# Fitting a minibinder to a bacterial glutamyl-tRNA amidotransferase

This site asks a binder to satisfy opposite charges while covering greasy surface. Its helices place arginines and lysines near glutamates, with methionines and a tyrosine among them. All structures and outcomes here are computed predictions, not laboratory measurements.

Target, a bacterial glutamyl-tRNA amidotransferase (possibly a single domain): MGRLTEQVRADLTESMKARTAERTSTLRMLQAAIKNEQISLGHELSDEEALSVIRKSVKQRHDSIEQYTRGNRPDLASKEAAEVEILKSYMPPELSDSELESGLREIIASTGAQSKKDMGKVMKEATARYKGRVDGRKIQEIVSRLLP

Starting minibinder: SRREILRRVRQGEAQLDEIAREHPEIAGEEEFLSKFREIRRRFEEVRRILRDSGDLIKAFIELREGEHLVARLRVYVEFEEIRREELEELRRR

Folding the sequences together gives this model.
Amino acid sequence: MGRLTEQVRADLTESMKARTAERTSTLRMLQAAIKNEQISLGHELSDEEALSVIRKSVKQRHDSIEQYTRGNRPDLASKEAAEVEILKSYMPPELSDSELESGLREIIASTGAQSKKDMGKVMKEATARYKGRVDGRKIQEIVSRLLP
Amino acid sequence: SRREILRRVRQGEAQLDEIAREHPEIAGEEEFLSKFREIRRRFEEVRRILRDSGDLIKAFIELREGEHLVARLRVYVEFEEIRREELEELRRR
């Protein structure tokens, strides 16, 4: 059993004892997502695989925040944001915008990309390098800004 | 999207059935059944919203609430089984 999966289990038990309903519900949903992925793959998750499940869970909540914002429900968006913070505590720190931009400039240089016509090859390499760590829309926004 | 909302409704309903199947003693009790019926009613409400108005935001709000309730129900039954096992051990001593 991976270290991260065990940490989630231990934290869920602790949150149930503390009767922190929002944290408990969030961690139970994460544990269910981990269990479903283990069934799908046929083995216990490595830490990298568990982190991928956590990233997907965060992405789903960001999509919910977008929907609630479109519906003029910032109260519900705020609730989802609180759940994201719980999940992020299991993730390594995000790349800063400056770190991501620097890495994308390196990819642009290494691929020889000179204009937006080269977007496809830059996105292919950037997606492979940052898979699961950064939203593809954010990558595209920055690359689009960097290519003439 | 409408399709994604309906897929998640089906996923939530499957999770409800799994909880009942995994905890047969508790699943026969009125306190569980009351919660179970409430959650199923909320998932049916998602379908009604989509059918009647097509309001994706309203349907999504109801879906998310149902998903949280399923998670809470699973916590409830697992805690209840642990509590009952501990009480049985104490009574034997």

The binder lays helix 4 across the site, and its Glu18, in helix 1, pairs with target Lys35. Every swap is in the binder, and each variant is built on and compared with the template, the best design so far.

## Along helix 4 and across to helix 1

Problem: What does E65Q do to the interaction with the target?

Solution: Nothing notable; the predicted interaction holds. Binder Glu65 has no lasting partner, while the neutral glutamine rests against target Leu76. That contact seems worth little, and the template stays.

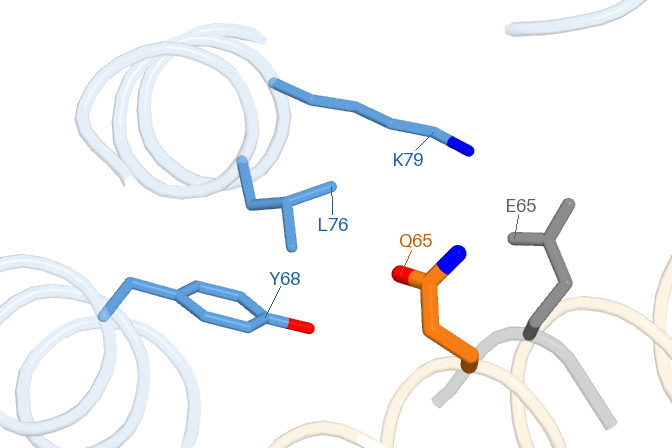
E65Q near target Tyr68, Leu76 and Lys79, with the old side chain gray, the new one orange and target residues blue. Each close-up shows one of several predicted models, with close polar atoms joined by dashes; some don't hold up in repeat predictions, and the text doesn't count them.

Problem: Is there any binding benefit from E18K/A71L?

Solution: None; the pair is a severe predicted liability and is dropped. Binder Glu18 forms a salt bridge with target Lys35, and binder Ala71 sits against target Met29. The variant has no reliable pose, so charge repulsion at 18 and crowding at 71 are only possible explanations.

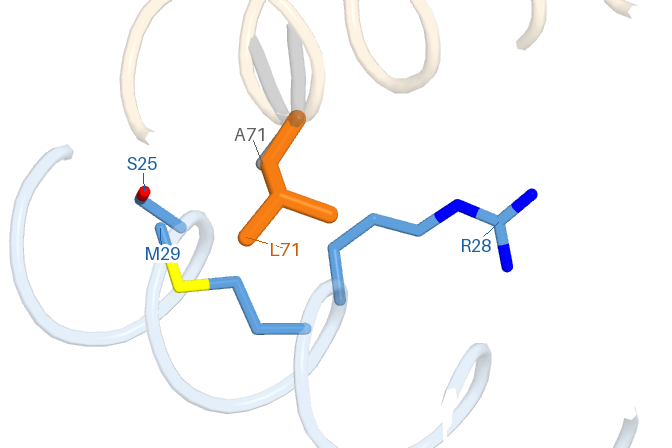
A71L near target Ser25, Arg28 and Met29, with the variant overlaid on the earlier pose.

Problem: Does H68R/A71V bind better or worse than the template?

Solution: Worse; predicted binding drops. Binder His68 lies against target Met29 and Glu83 and hydrogen-bonds to the latter, while binder Ala71 also meets that methionine. Longer or branched side chains may not fit here, but the variant's placement is uncertain and neither swap is isolated.

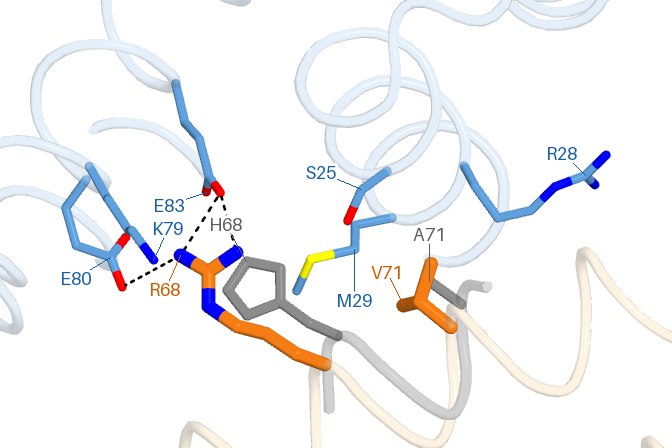
H68R/A71V near target Ser25, Arg28, Met29, Lys79, Glu80 and Glu83.

Problem: What does R72I/F79I do to the interaction?

Solution: It loosens the predicted interaction. Binder position 72 goes from grazing target Ser25 to grazing target Arg28. Binder Phe79 covers target Met16, a contact the smaller isoleucine does not keep. The binder also shifts, gaining contacts with target Ala32, Asn36 and Ile39 but losing its His68 hydrogen bond. The template stays.

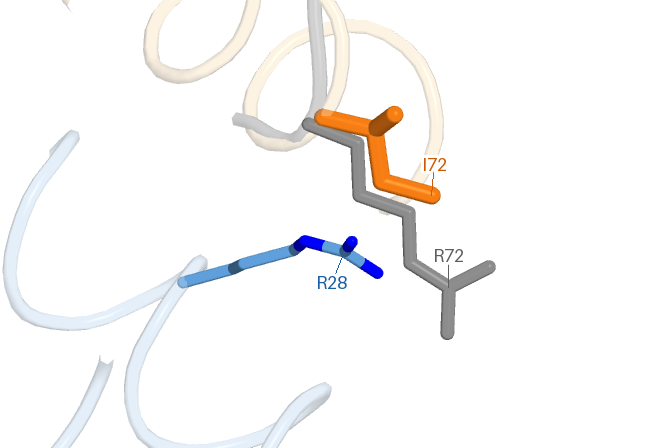
R72I near target Arg28, with the old binder overlaid on the new pose.

Problem: Does R64A/E78D bring any binding benefit?

Solution: No, it is a predicted liability. Binder Arg64, though close to the positive target Arg61, rests on target Tyr68 and forms salt bridges with target Glu80 and Glu83. Binder Glu78 pairs with target Arg28. Alanine cannot form salt bridges and aspartate has less reach, but with no dependable pose the blame stays undivided.

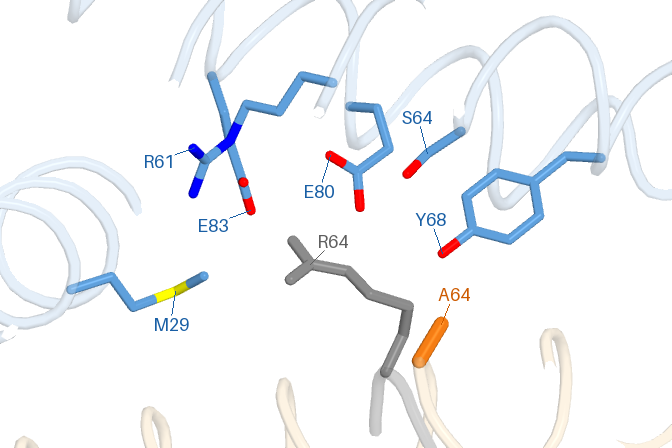
R64A near target Met29, Arg61, Ser64, Tyr68, Glu80 and Glu83.

## Around target Arg28

Problem: Is L63M/R74M a better or worse binder to order?

Solution: Far better; predicted binding improves greatly, and this becomes the template. Binder position 63 has no steady target contact with either side chain. Binder Arg74 presses against target Arg28, positive against positive, while methionine keeps the packing without the charge. Relieved repulsion is the likely reason, though the swaps are not separated.

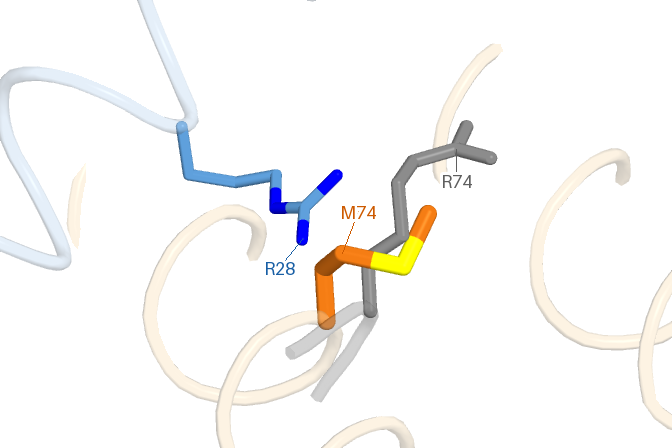
R74M beside target Arg28.

Problem: What does Q15F/V75G/E78V do to the interaction?

Solution: It sharply loosens the predicted interaction and is discarded. Binder Phe15 settles on target Asn36, which glutamine only brushes. Glycine gives up binder Val75's packing on target Thr24 and Arg28, and may weaken the helix. Valine at 78 meets target Gln31, replacing the Arg28 salt bridge and Met16 contact. The pose moves, and binder Glu18 and Glu22 both lose target Lys35.

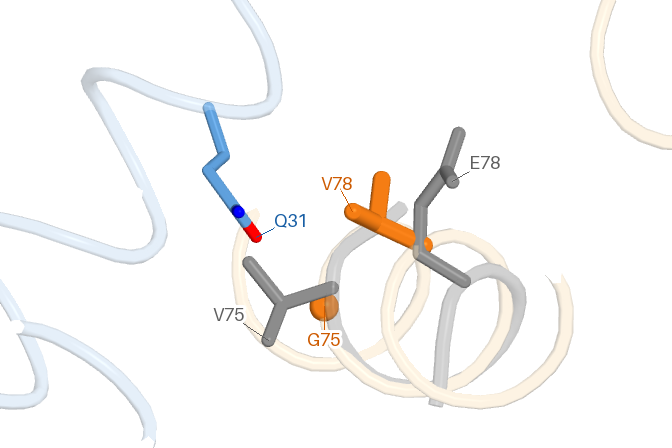
E78V and V75G with target Gln31, the old binder overlaid on the new pose.

## Around target Tyr68

Problem: Is there any binding benefit from E65R?

Solution: No predicted benefit and no harm, so the template stays. In this template binder Glu65 hydrogen-bonds to target Tyr68; arginine instead approaches the like-charged target Arg73. Binder His68 and Phe79 gain contacts with target Glu83 and Arg19, respectively, which may compensate.

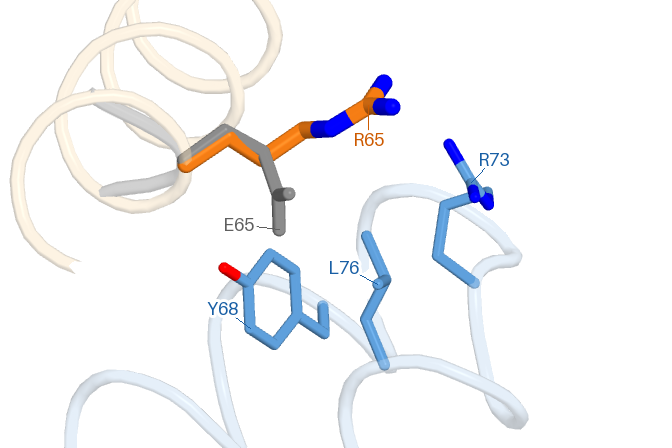
E65R near target Tyr68, Arg73 and Leu76.

Problem: Does R64L bind better or worse than the template?

Solution: Far worse; predicted binding falls steeply, and no trustworthy pose emerges. Leucine could in principle cover target Tyr68 as arginine does, but it offers target Glu80 and Glu83 neither charge nor hydrogen bonds.

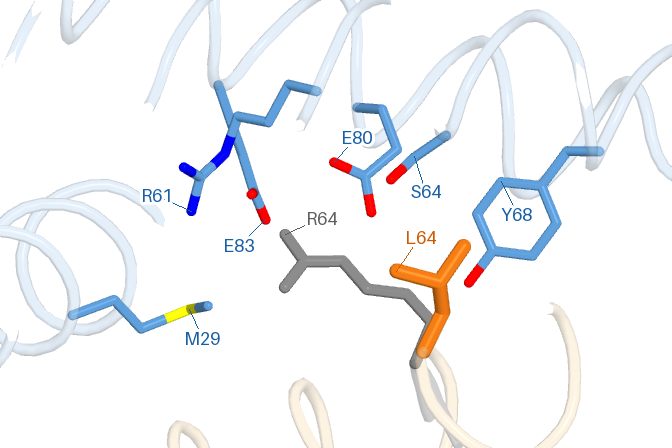
R64L near target Met29, Arg61, Ser64, Tyr68, Glu80 and Glu83.

Problem: What does R64H do to the interaction?

Solution: It greatly loosens the predicted interaction. Histidine still lies on target Tyr68 and hydrogen-bonds to target Ser64 and Glu80, but the salt bridges vanish, and binder Val75 leaves target Arg28. A shorter, mostly neutral side chain appears to be a poor substitute, and Arg64 stays in the binder.

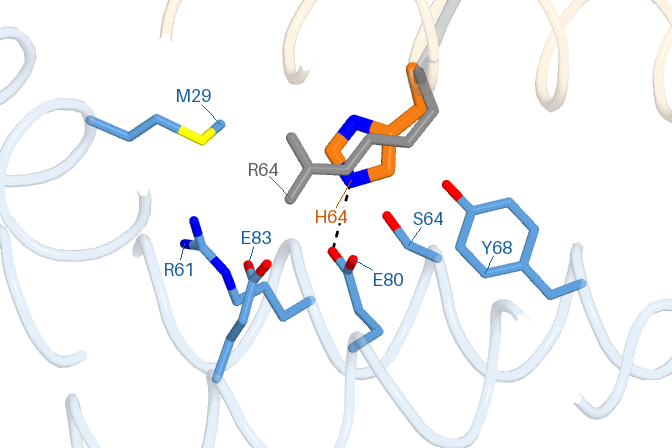
R64H near target Met29, Arg61, Ser64, Tyr68, Glu80 and Glu83.

## Helix 3 and the helix 4 face

Problem: Does E45R/E65Q/V75I bring any binding benefit?

Solution: Yes, a predicted benefit, and all three swaps enter the template. Binder position 45, in helix 3, has no stable target contact before or after. Gln65 trades a hydrogen bond to target Tyr68 for light contact with it and Leu76. Binder Ile75 keeps valine's contacts with target Thr24 and Arg28 and adds Ser25. Fuller packing is a plausible cause, though V75I is not tested alone.

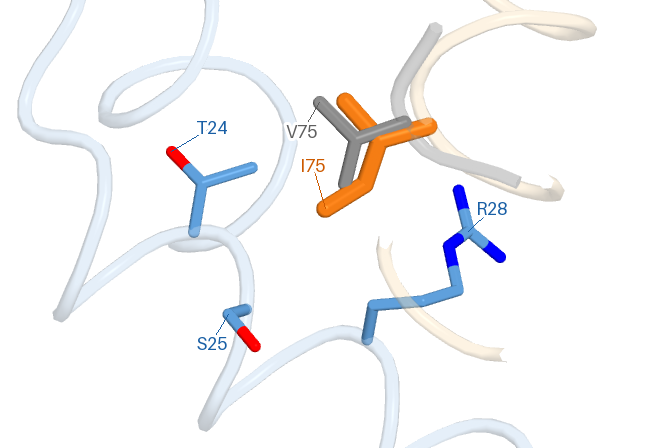
V75I against target Thr24, Ser25 and Arg28.

Problem: Does S34R bind better or worse than the template?

Solution: Neither; predicted binding is about the same. Neither serine nor arginine at this helix 3 position engages the target, and the swap is left out.

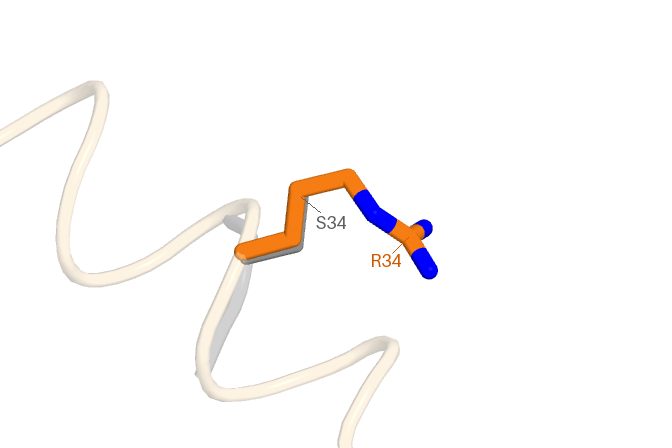
S34R, with no target residue near enough to draw.

Problem: What does E78D do to the interaction?

Solution: It tightens the predicted interaction and joins the template. The shorter acid keeps the salt bridge with target Arg28 and now touches target Met16, while binder Met74 reaches target Ala32. This suggests a snugger fit. It also points to R64A as the trouble in R64A/E78D, although that pair uses an earlier template.

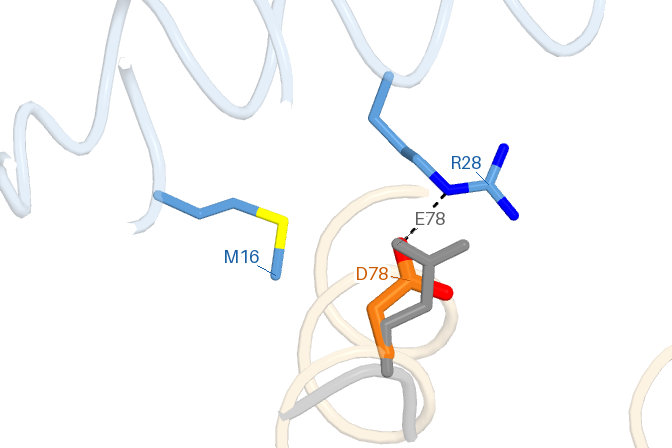
E78D beside target Met16 and Arg28.

## Facing target Tyr68 and the glutamates

Problem: Is there any binding benefit from R64D/H68I?

Solution: None; it is a large predicted liability. Binder Asp64 packs against and hydrogen-bonds to target Tyr68, but puts negative charge beside target Glu80, where arginine forms a salt bridge. Binder Ile68 loses histidine's hold on target Met29 and Glu83. Either change could be costly, and neither is kept.

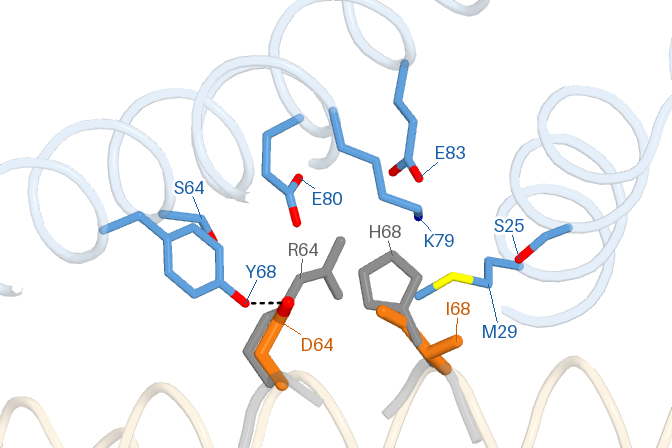
R64D/H68I near target Ser25, Met29, Ser64, Tyr68, Lys79, Glu80 and Glu83.

Problem: Does I61N bind better or worse than the template?

Solution: Worse; predicted binding drops. Asparagine still touches target Tyr68, but a polar amide probably suits the ring less well than isoleucine's hydrocarbon. Binder Ile57 also loses its packing on target Arg70, as does binder His68 on target Glu83. The template stays.

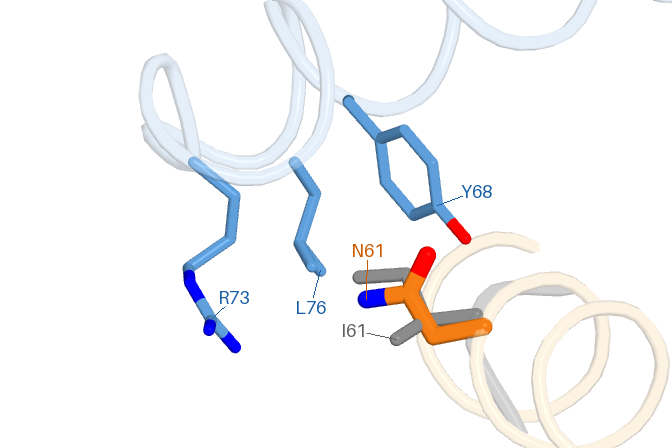
I61N near target Tyr68, Arg73 and Leu76.

Problem: What does R64N do to the interaction?

Solution: It loosens the predicted interaction and is set aside. Asparagine rests on and hydrogen-bonds to target Tyr68, and binder His68 gains a hydrogen bond to target Glu80 while losing its packing on Glu83. The missing salt bridges again seem the likely cost. The contacts do not explain why the drop is milder than with histidine.

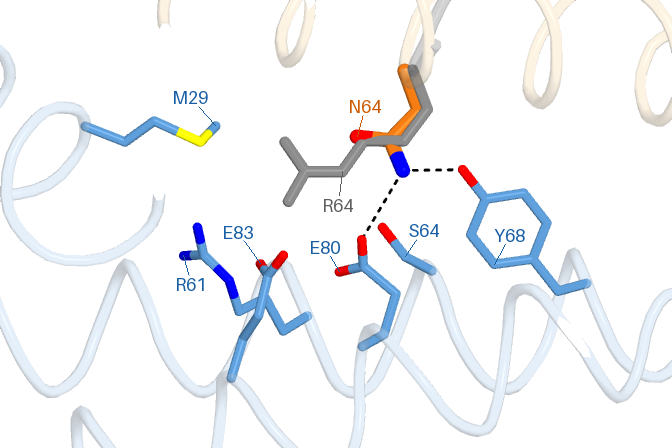
R64N near target Met29, Arg61, Ser64, Tyr68, Glu80 and Glu83.

## What the target wants

The best design carries E45R/L63M/E65Q/R74M/V75I/E78D. It has a confidently modelled interface and is predicted to bind far better than the starting binder.

Its sequence: SRREILRRVRQGEAQLDEIAREHPEIAGEEEFLSKFREIRRRFERVRRILRDSGDLIKAFIEMRQGEHLVARLMIYVDFEEIRREELEELRRR

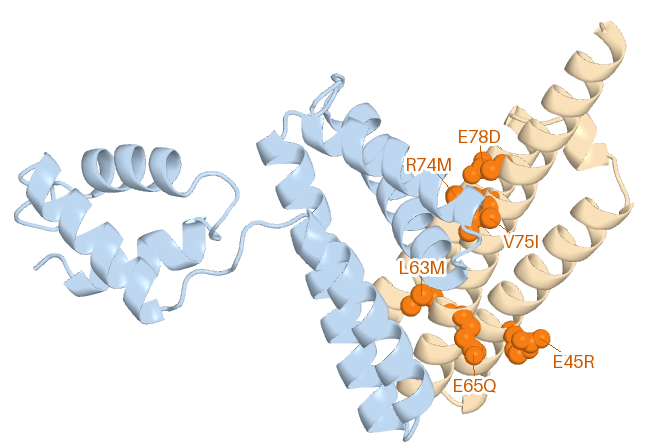
The final complex, with the target pale blue, the binder pale orange and side chains that differ from the start as orange spheres.

The predictions favor a long, positive side chain at binder position 64, where arginine spans target Tyr68, Glu80 and Glu83 and every replacement tried fares worse. Around target Arg28 they favor an uncharged methionine at 74, isoleucine at 75 and a short acid at 78, with only the last tested alone. They also favor a hydrophobic residue at 61 against target Tyr68.

On evidence from combined swaps, the predictions support keeping binder His68 and a small Ala71 at target Met29, Phe79 on target Met16, and Glu18 and Glu22 facing target Lys35. Binder positions 34 and 65 tolerate the swaps tried. The things to avoid are like charges at target Arg28, Lys35 or Glu80, extra bulk at 71, and swaps that strip away a salt bridge or the packing at 75.